Designing a minibinder for a bacterial DUF4180 domain-containing protein

The surface this binder covers on its target, a bacterial DUF4180 domain-containing protein, is mostly helical, with loop residues at its edges. It mixes aromatic and aliphatic side chains with polar and charged ones. The binder is a helical protein of 88 residues. All structures and binding outcomes here are computed, and none has been tested by experiment.

Target sequence: MTDQTRDIHGVRVLVFNAQGDKLVGERDANIFLSAIWEHEATLAVIPVSRLGDDFLDLRTRIAGEVIQKFVNYQVRLVILGDISAWTSTSKALRDFVYETNRGGSLWFVNDLPELDQKLSAAG

Starting binder sequence: SGLDMRHVERLIRALERKGTPFAKENARLLKRYRERARRSPSSRTRAGYIRAMINIIKKLMKYATGDDELFRMLFEGLRELLRLAAAQ

The two are predicted to dock like this:
């Protein structure tokens, strides 16, 4: 299975395969970013299965550091899939998801139709 | 229009300083394609050489995933060339 490029509302999107190396921290972001630039995409869709175990633990600051790197490389980041296992036990994460979904650097979406809708509203 | 390639020029120097055979060979290719693009009489030919440089940089980015400084310089060169390609 390979990563898939899509053009959605004028945005070149790379949807990463659900299987593959995990995004554990900011050091691993270059692997994902190199794939983004190889496909000349500007938005990365990373399935939840590709996240390291501590990514959604806000106490580790991993998500913030990864977001900063993606911003510095001018790539928008989308986390795709069900995160209820983490949000059900962390009010801080629920609040973070709510706030970041109102911004433009990181979105959490359940599925690709939801991403399509968000990109439609943005453009 | 002058083909202003200052980020590519910095990248070439960084690859030369890196000094590995792979980095040196790709620096030499980038220098060659930059010269050809600057001398090209038509937009189509210039775009071809710019695209060749883009392809070299994409290859180098996979090589440089463990070197944050070089990776950033590759990104800046790539971004510069994508803007130039769009202008042709």
């Amino acid at each position: 299975m390979t990563d898939q490029t899509r053009d959605i509302h004028g945005v070149r999107v790379l949807v990463f395969n659900a299987q593959g190396d995990k995004l554990v921290g900011e050091r691993d972001a270059n692997i994902f970013l190199s794939a983004i630039w190889e496909h000349e995409a500007t938005l990365a869709v990373i399935p939840v299965s590709r996240l390291g175990d501590d990514f959604l633990d806000l106490r580790t600051r991993i998500a913030g550091e990864v977001i900063q790197k993606f911003v510095n490389y001018q790539v928008r980041l989308v986390i795709l899939g069900d995160i209820s296992a983490w949000t059900s036990t962390s009010k801080a994460l629920r609040d973070f998801v709510y706030e970041t979904n109102r911004g433009g650097s990181l979105w959490f979406v359940n599925d690709l139709p939801e991403l399509d809708q968000k990109l439609s509203a943005a453009g | 229009s002058g083909l202003d390639m200052r980020h590519v020029e910095r990248l070439i120097r960084a690859l030369e300083r890196k000094g590995t055979p792979f980095a040196k060979e790709n620096a030499r290719l980038l220098k060659r394609y930059r010269e050809r693009a600057r001398r090209s009489p038509s937009s189509r030919t210039r775009a071809g050489y710019i695209r060749a440089m883009i392809n070299i940089i994409k290859k180098l980015m996979k090589y440089a995933t463990g070197d944050d400084e070089l990776f950033r310089m590759l990104f800046e060169g790539l971004r510069e060339l994508l803007r130039l390609a769009a202008a042709q």

The target's helices contribute N30, I31, L33, S34, W37, E38, K69, N72 and Y73, and its loops add E40 and Q74. The binder meets them with its third and fourth helices and the loop between. Every swap is in the binder, and each variant is built on and compared with the best design so far, initially the starting sequence.

Problem 1. Binder loop residue T65 rests against target N30 and I31, and its backbone hydrogen-bonds to N30. Is the target predicted to be bound less tightly after T65L?

Solution. No, about equally tightly. Leucine makes the same contacts, although binder F75 loses touch with target Q74. A backbone hydrogen bond needs no particular side chain, which may explain the tolerance. The swap is not kept.

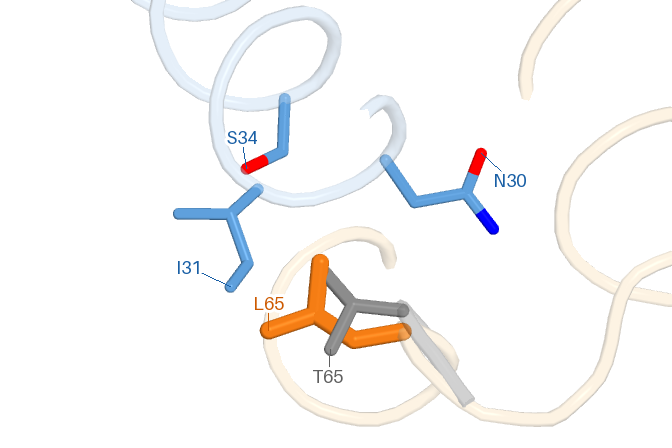
T65L beside target N30, I31 and S34, with the old side chain gray, the new one orange and target residues blue. Only one of the repeated predictions is pictured each time, with dashes for its possible hydrogen bonds; a bond that most other predictions lack is treated as absent in the text.

Problem 2. Binder K58 lies against target E38 and E40, hydrogen-bonding to the backbone of E38 and forming a salt bridge with E40. Binder K62 pairs with target E38, F71 covers target N30, L33, S34 and Y73, and R79 leans on target Q74. What do K58L, K62P, F71L and R79E together do to the predicted strength of the complex?

Solution. They weaken it greatly, leaving no reliable model of binding. Losing positive charges opposite glutamates, putting proline in a helix and removing an aromatic ring could each hurt, but their effects cannot be separated. All are discarded.

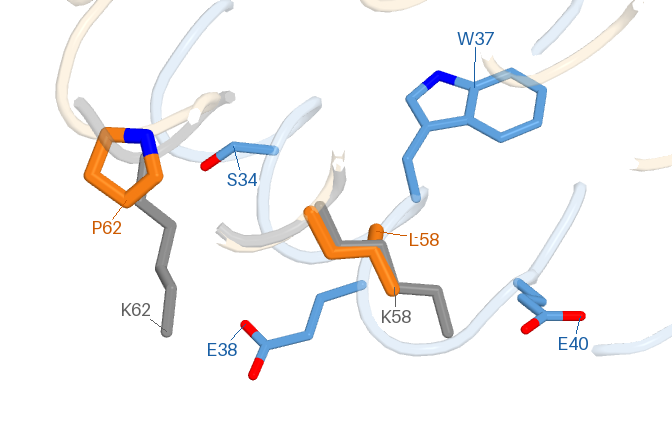
K58L and K62P, laid onto the earlier design's pose, near target S34, W37, E38 and E40.

Problem 3. If we swap in F71M alone, replacing the ring that covers target N30, L33, S34 and Y73, is the binder expected to hold on any differently?

Solution. Yes, it loses much of its predicted hold, and its placement becomes uncertain. Methionine is also hydrophobic, so the site probably needs the broad, rigid shape of phenylalanine as well. F71 stays.

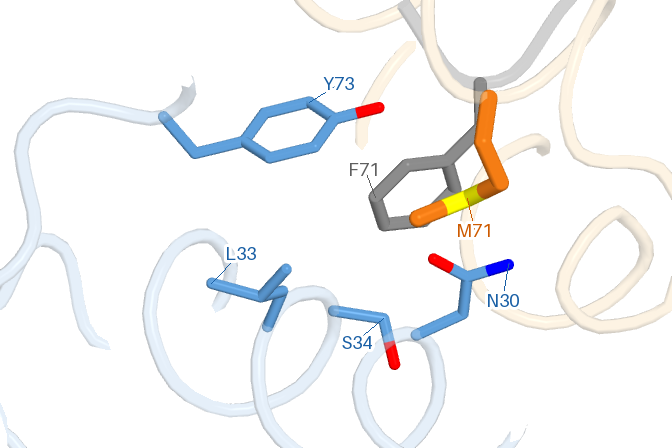
F71M with target N30, L33, S34 and Y73.

Problem 4. Binder L78, in the fourth helix, sits against target W37. Relative to the best design so far, is L78F predicted to bind more tightly or more loosely?

Solution. More tightly. F78 still meets W37, and binder R79 gains a hydrogen bond to target Q74. A phenyl ring plausibly fits against the tryptophan better than leucine does, and the new bond may help. L78F is carried forward.

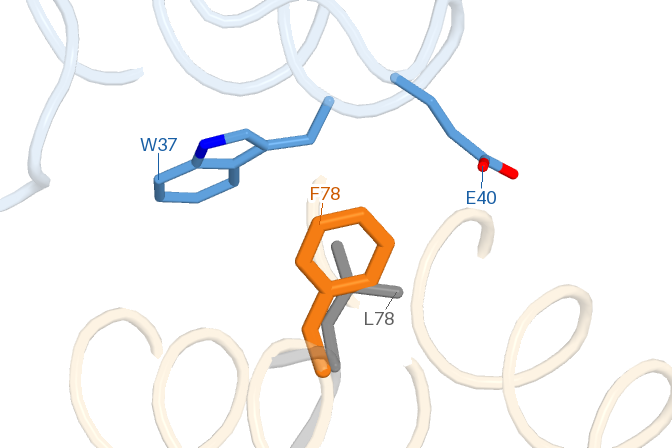
L78F with target W37 and E40.

Problem 5. Binder M61 reaches target W37 from the third helix. What does M61V do to predicted affinity?

Solution. It lowers it. Valine touches target S34 as well as W37, but an extra neighbor does not guarantee a better fit. Its short, branched side chain probably covers the tryptophan less well and is less suited to a helix. The swap is dropped.

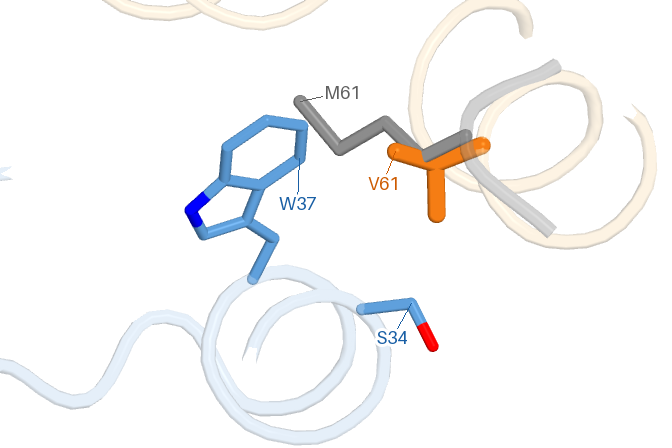
M61V with target S34 and W37.

Problem 6. In the best design so far, binder R72 only grazes target Y73. Would R72F hurt the binder's modeled grip?

Solution. No, binding should hold steady. F72 lies against Y73 and hydrogen-bonds to it through the backbone, yet these contacts bring no clear benefit, for reasons the model leaves open. R72 is retained.

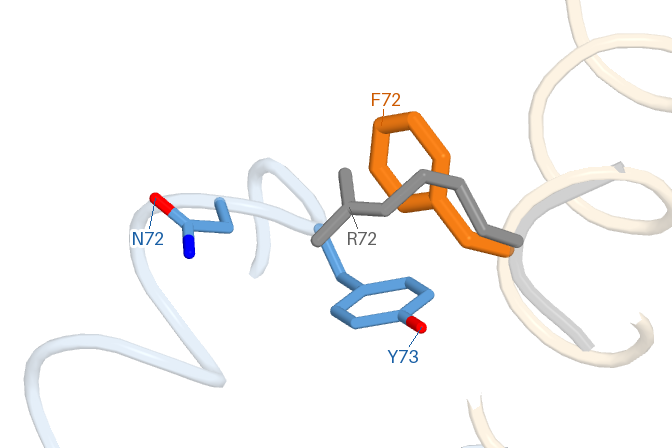
R72F with target N72 and Y73.

Problem 7. Binder R39, in the second helix, has no lasting contact with the target. Is the target predicted to be bound less tightly after R39G?

Solution. No, about as tightly as before. Glycine makes no lasting contact either, as expected away from the interface. This variant is not adopted.

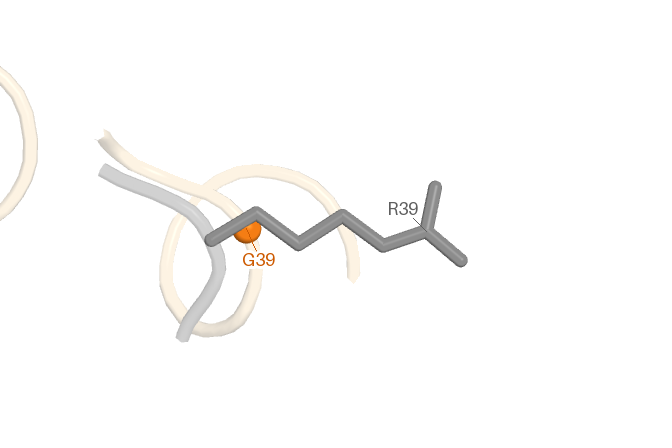
R39G, with no target residue close enough to be drawn.

Problem 8. Binder K58 engages target E38 and E40, while D68 hydrogen-bonds to target N30 and forms a salt bridge with target K69. Binder F75 touches target W37, Y73 and Q74, and L82 brushes target E40. What do K58R, D68E, F75V and L82Y do to the computed strength of the complex?

Solution. They weaken it severely, and no dependable bound arrangement emerges. K58R and D68E preserve charge but alter reach, F75V removes a ring and L82Y adds bulk. Any could be responsible, and none is kept.

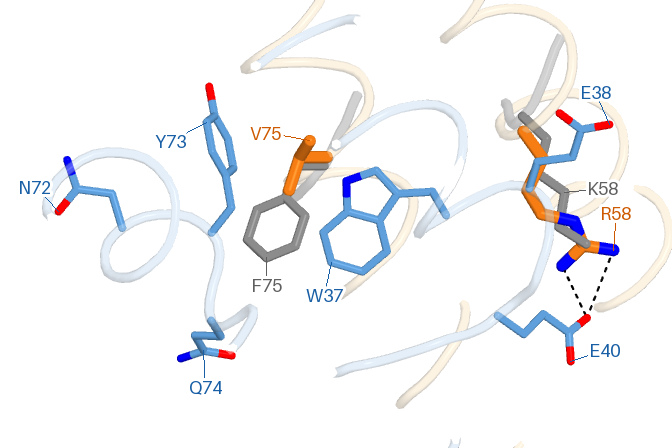
K58R and F75V with target W37, E38, E40, N72, Y73 and Q74.

Problem 9. Binder K58 bonds to the backbone of target E38 and pairs with target E40. If we swap in K58I alone, does the predicted hold change?

Solution. Yes, it falls sharply. Isoleucine still touches E38 but loses the hydrogen bond and all contact with E40. This acidic spot appears to need lysine's long reach and charged tip, so K58 stays.

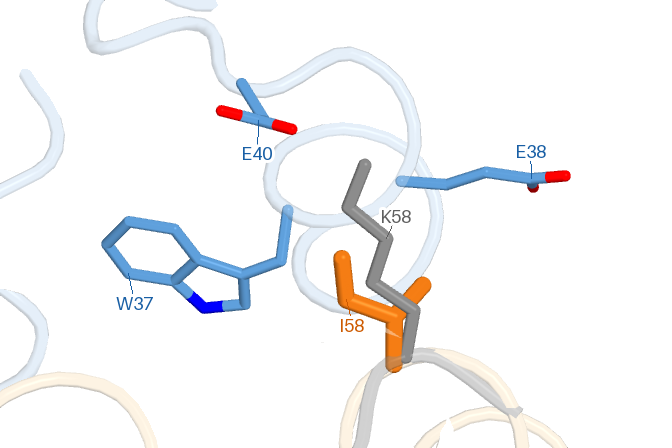
K58I with target W37, E38 and E40.

Problem 10. T65L returns at the loop position touching target N30 and I31, now in a binder carrying F78. Is this variant predicted to be tighter or looser than the best design so far?

Solution. Neither. Leucine again preserves both contacts and the backbone hydrogen bond to N30, suggesting that threonine's hydroxyl matters little here. T65 remains.

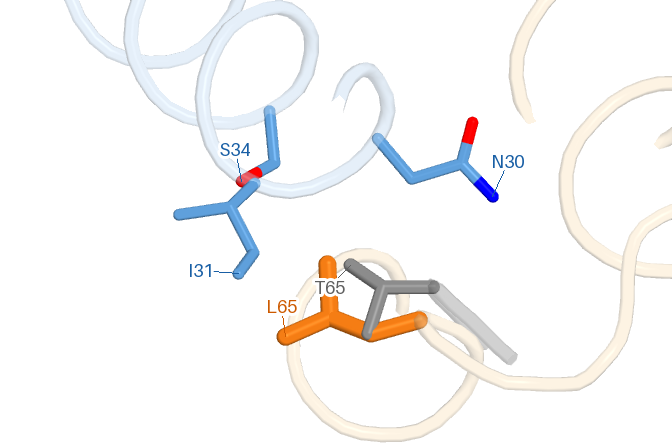
T65L with target N30, I31 and S34.

Problem 11. Binder F71 now touches target W37 in addition to N30, L33, S34 and Y73. What does F71Q do to predicted affinity?

Solution. It lowers it drastically, and the binder cannot be placed with confidence. Glutamine is polar and, like methionine, flexible and ringless. Both results suggest that this patch needs a flat hydrophobic group. The swap is rejected.

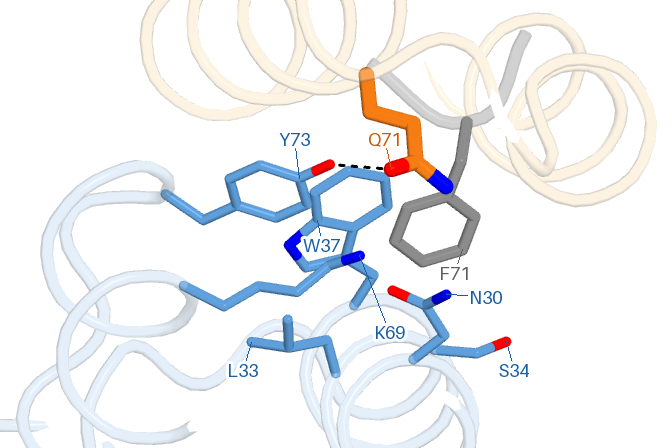
F71Q with target N30, L33, S34, W37, K69 and Y73.

Problem 12. Binder L29 and R39, in the second helix, and loop residue P41 make no persistent target contact, whereas F75 meets target W37, Y73 and Q74. Would L29K, R39G, P41A and F75Y together hurt the modeled grip?

Solution. No, they improve it. Y75 keeps W37 and Y73, gives up Q74 and adds a hydrogen bond to the backbone of Y73, presumably through its hydroxyl. The other new residues remain off the interface. That bond is a plausible explanation, but F75Y is not tested alone, and the others could act through the binder's fold. All four are carried forward.

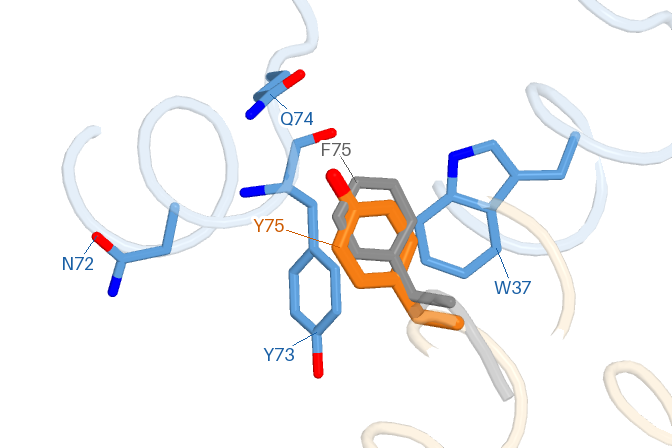
F75Y with target W37, N72, Y73 and Q74.

Problem 13. Binder I54 skims target E40, K58 engages target E38 and E40, F71 spans the target patch from N30 to W37 along with Y73, and Y75 meets target W37 and Y73. Is the target predicted to be bound less tightly after I54L, K58G, F71Y and Y75S?

Solution. Yes, far less tightly, with no trustworthy model of the complex. Losing lysine 58 is a reasonable suspect given K58I, but serine also removes a ring, and the effect of tyrosine at 71 is not isolated. The variant is discarded.

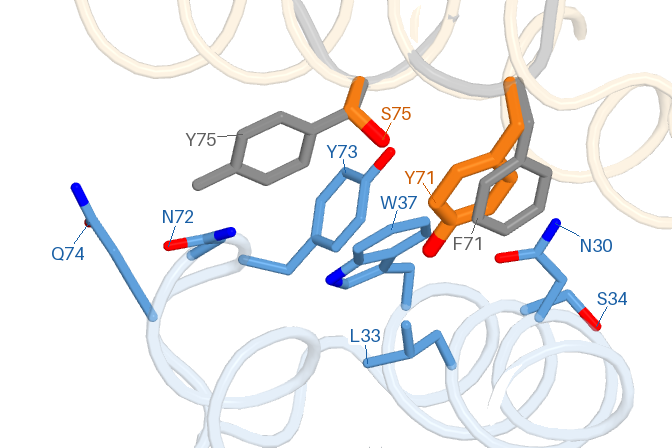
F71Y and Y75S, laid onto the earlier design's pose, with target N30, L33, S34, W37, N72, Y73 and Q74.

Problem 14. Binder R51 and K62 form salt bridges with target E40 and E38, respectively. Binder T65 touches target N30 and I31, and F71 covers its usual patch. What do R51H, K62H, T65Q and F71Y do to the predicted strength of the complex?

Solution. They weaken it greatly, leaving the binder's position unresolved. Histidine is shorter and mostly uncharged, so it probably replaces neither salt bridge, and a hydroxyl at 71 may not fit. Blame cannot be assigned, and nothing is kept.

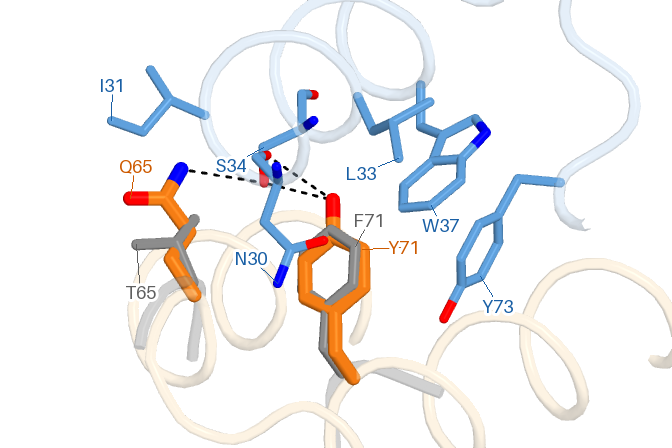
F71Y and T65Q with target N30, I31, L33, S34, W37 and Y73.

Problem 15. If we swap in M61F, where the binder's methionine lies against target W37, is the hold expected to differ?

Solution. Yes, the binder is predicted to hold on better. F61 touches target S34 and W37. Valine reached the same residues and fared worse, so the gain likely comes from the ring's size and shape against the tryptophan. M61F is carried forward.

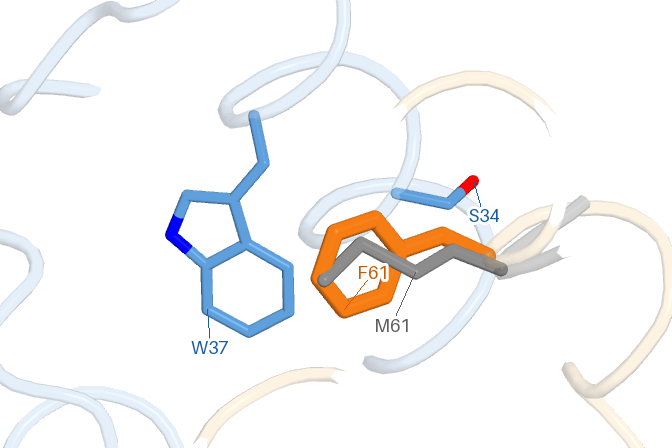
M61F with target S34 and W37.

Problem 16. Binder R51, in the third helix, forms a salt bridge with target E40. Is R51I predicted to be tighter or looser than the best design so far?

Solution. Looser. Isoleucine makes no sustained target contact, so the lost charge pair is the likely cause. The penalty is smaller than for K58I, and R51 stays.

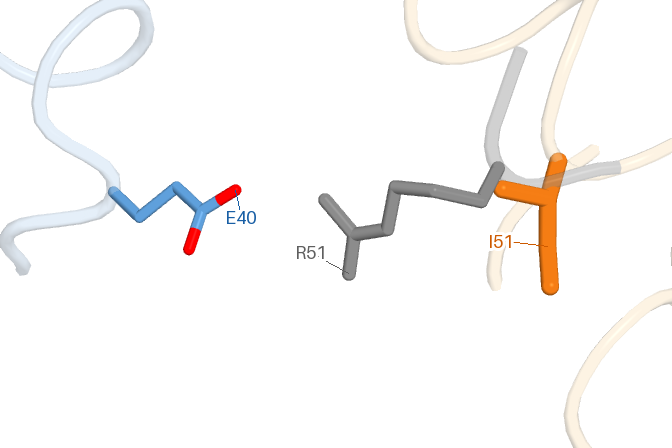
R51I with target E40.

Problem 17. Binder F78 rests on target W37. What does F78W do to predicted affinity?

Solution. It lowers it. W78 still touches W37, and binder K58 now does too, but K58 no longer lies against target E40 and binder R51 loses its salt bridge there. The larger ring seems to disturb the neighboring charged contacts. F78 is retained.

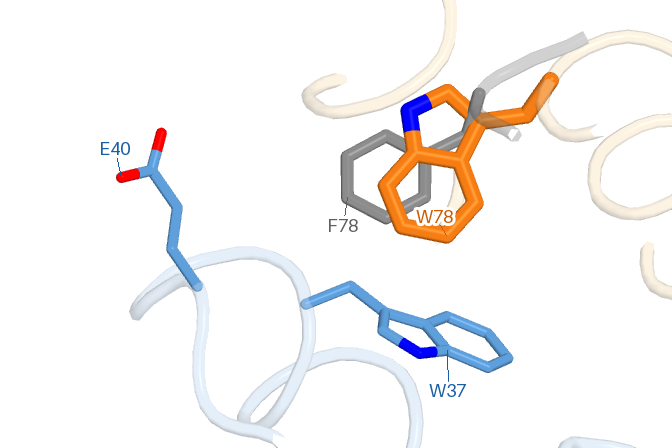
F78W with target W37 and E40.

Problem 18. Binder R51 pairs with target E40, F61 touches target S34 and W37, F71 covers target N30, L33, S34, W37 and Y73, and R79 hydrogen-bonds to target Q74. Would R51Y, F61M, F71K and R79L hurt the modeled grip?

Solution. Yes, badly, and no convincing complex is found. The variant removes two arginines, undoes a favorable swap and puts a charge on a largely hydrophobic patch. Earlier results make positions 51, 61 and 71 all suspects, and the swaps are dropped.

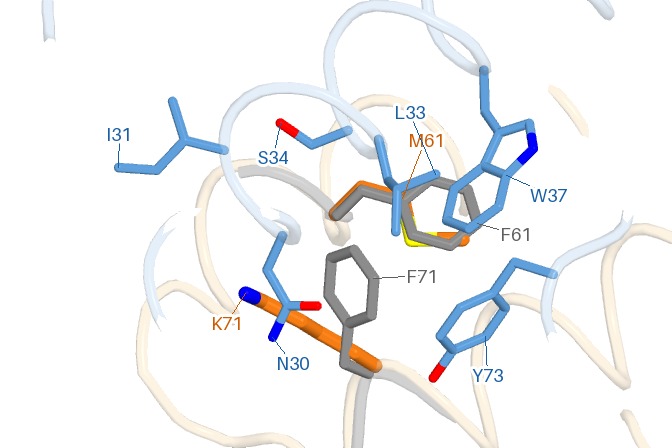
F71K and F61M, laid onto the earlier design's pose, with target N30, I31, L33, S34, W37 and Y73.

The best design overall is the variant from Problem 15, carrying L29K, R39G, P41A, M61F, F75Y and L78F. It is predicted to bind far better than the starting design, and its interface is modeled with confidence.

Final binder sequence: SGLDMRHVERLIRALERKGTPFAKENARKLKRYRERARGSASSRTRAGYIRAMINIIKKLFKYATGDDELFRMLYEGFRELLRLAAAQ

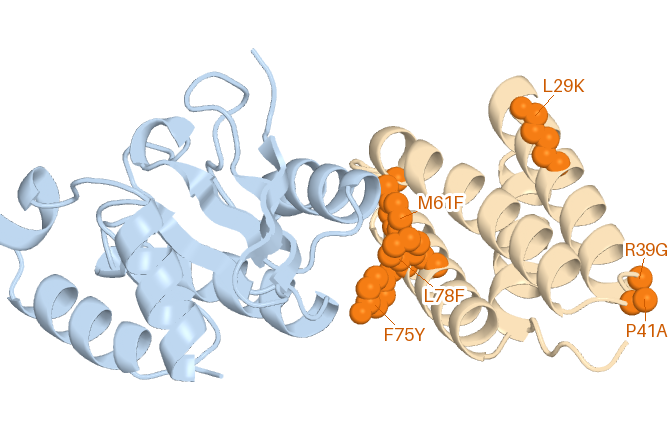
The final complex, with the target pale blue, the binder pale orange and side chains that differ from the start as orange spheres.

The predictions favor a cluster of binder rings around target W37: phenylalanine at 61, 71 and 78, and tyrosine at 75, which also bonds to the backbone of target Y73 but whose benefit is not isolated. They favor long, positive side chains facing the target's acidic edge, above all K58 at E38 and E40, supported by R51 at E40. Binder D68 bonds to target N30 and K69, and R79 to target Q74, though neither is changed alone. Positions 65 and 72 tolerate leucine and phenylalanine, respectively, without gain. The predictions argue against replacing F71, putting isoleucine in place of the charges at 51 or 58, shrinking position 61 to valine, or enlarging position 78 to tryptophan.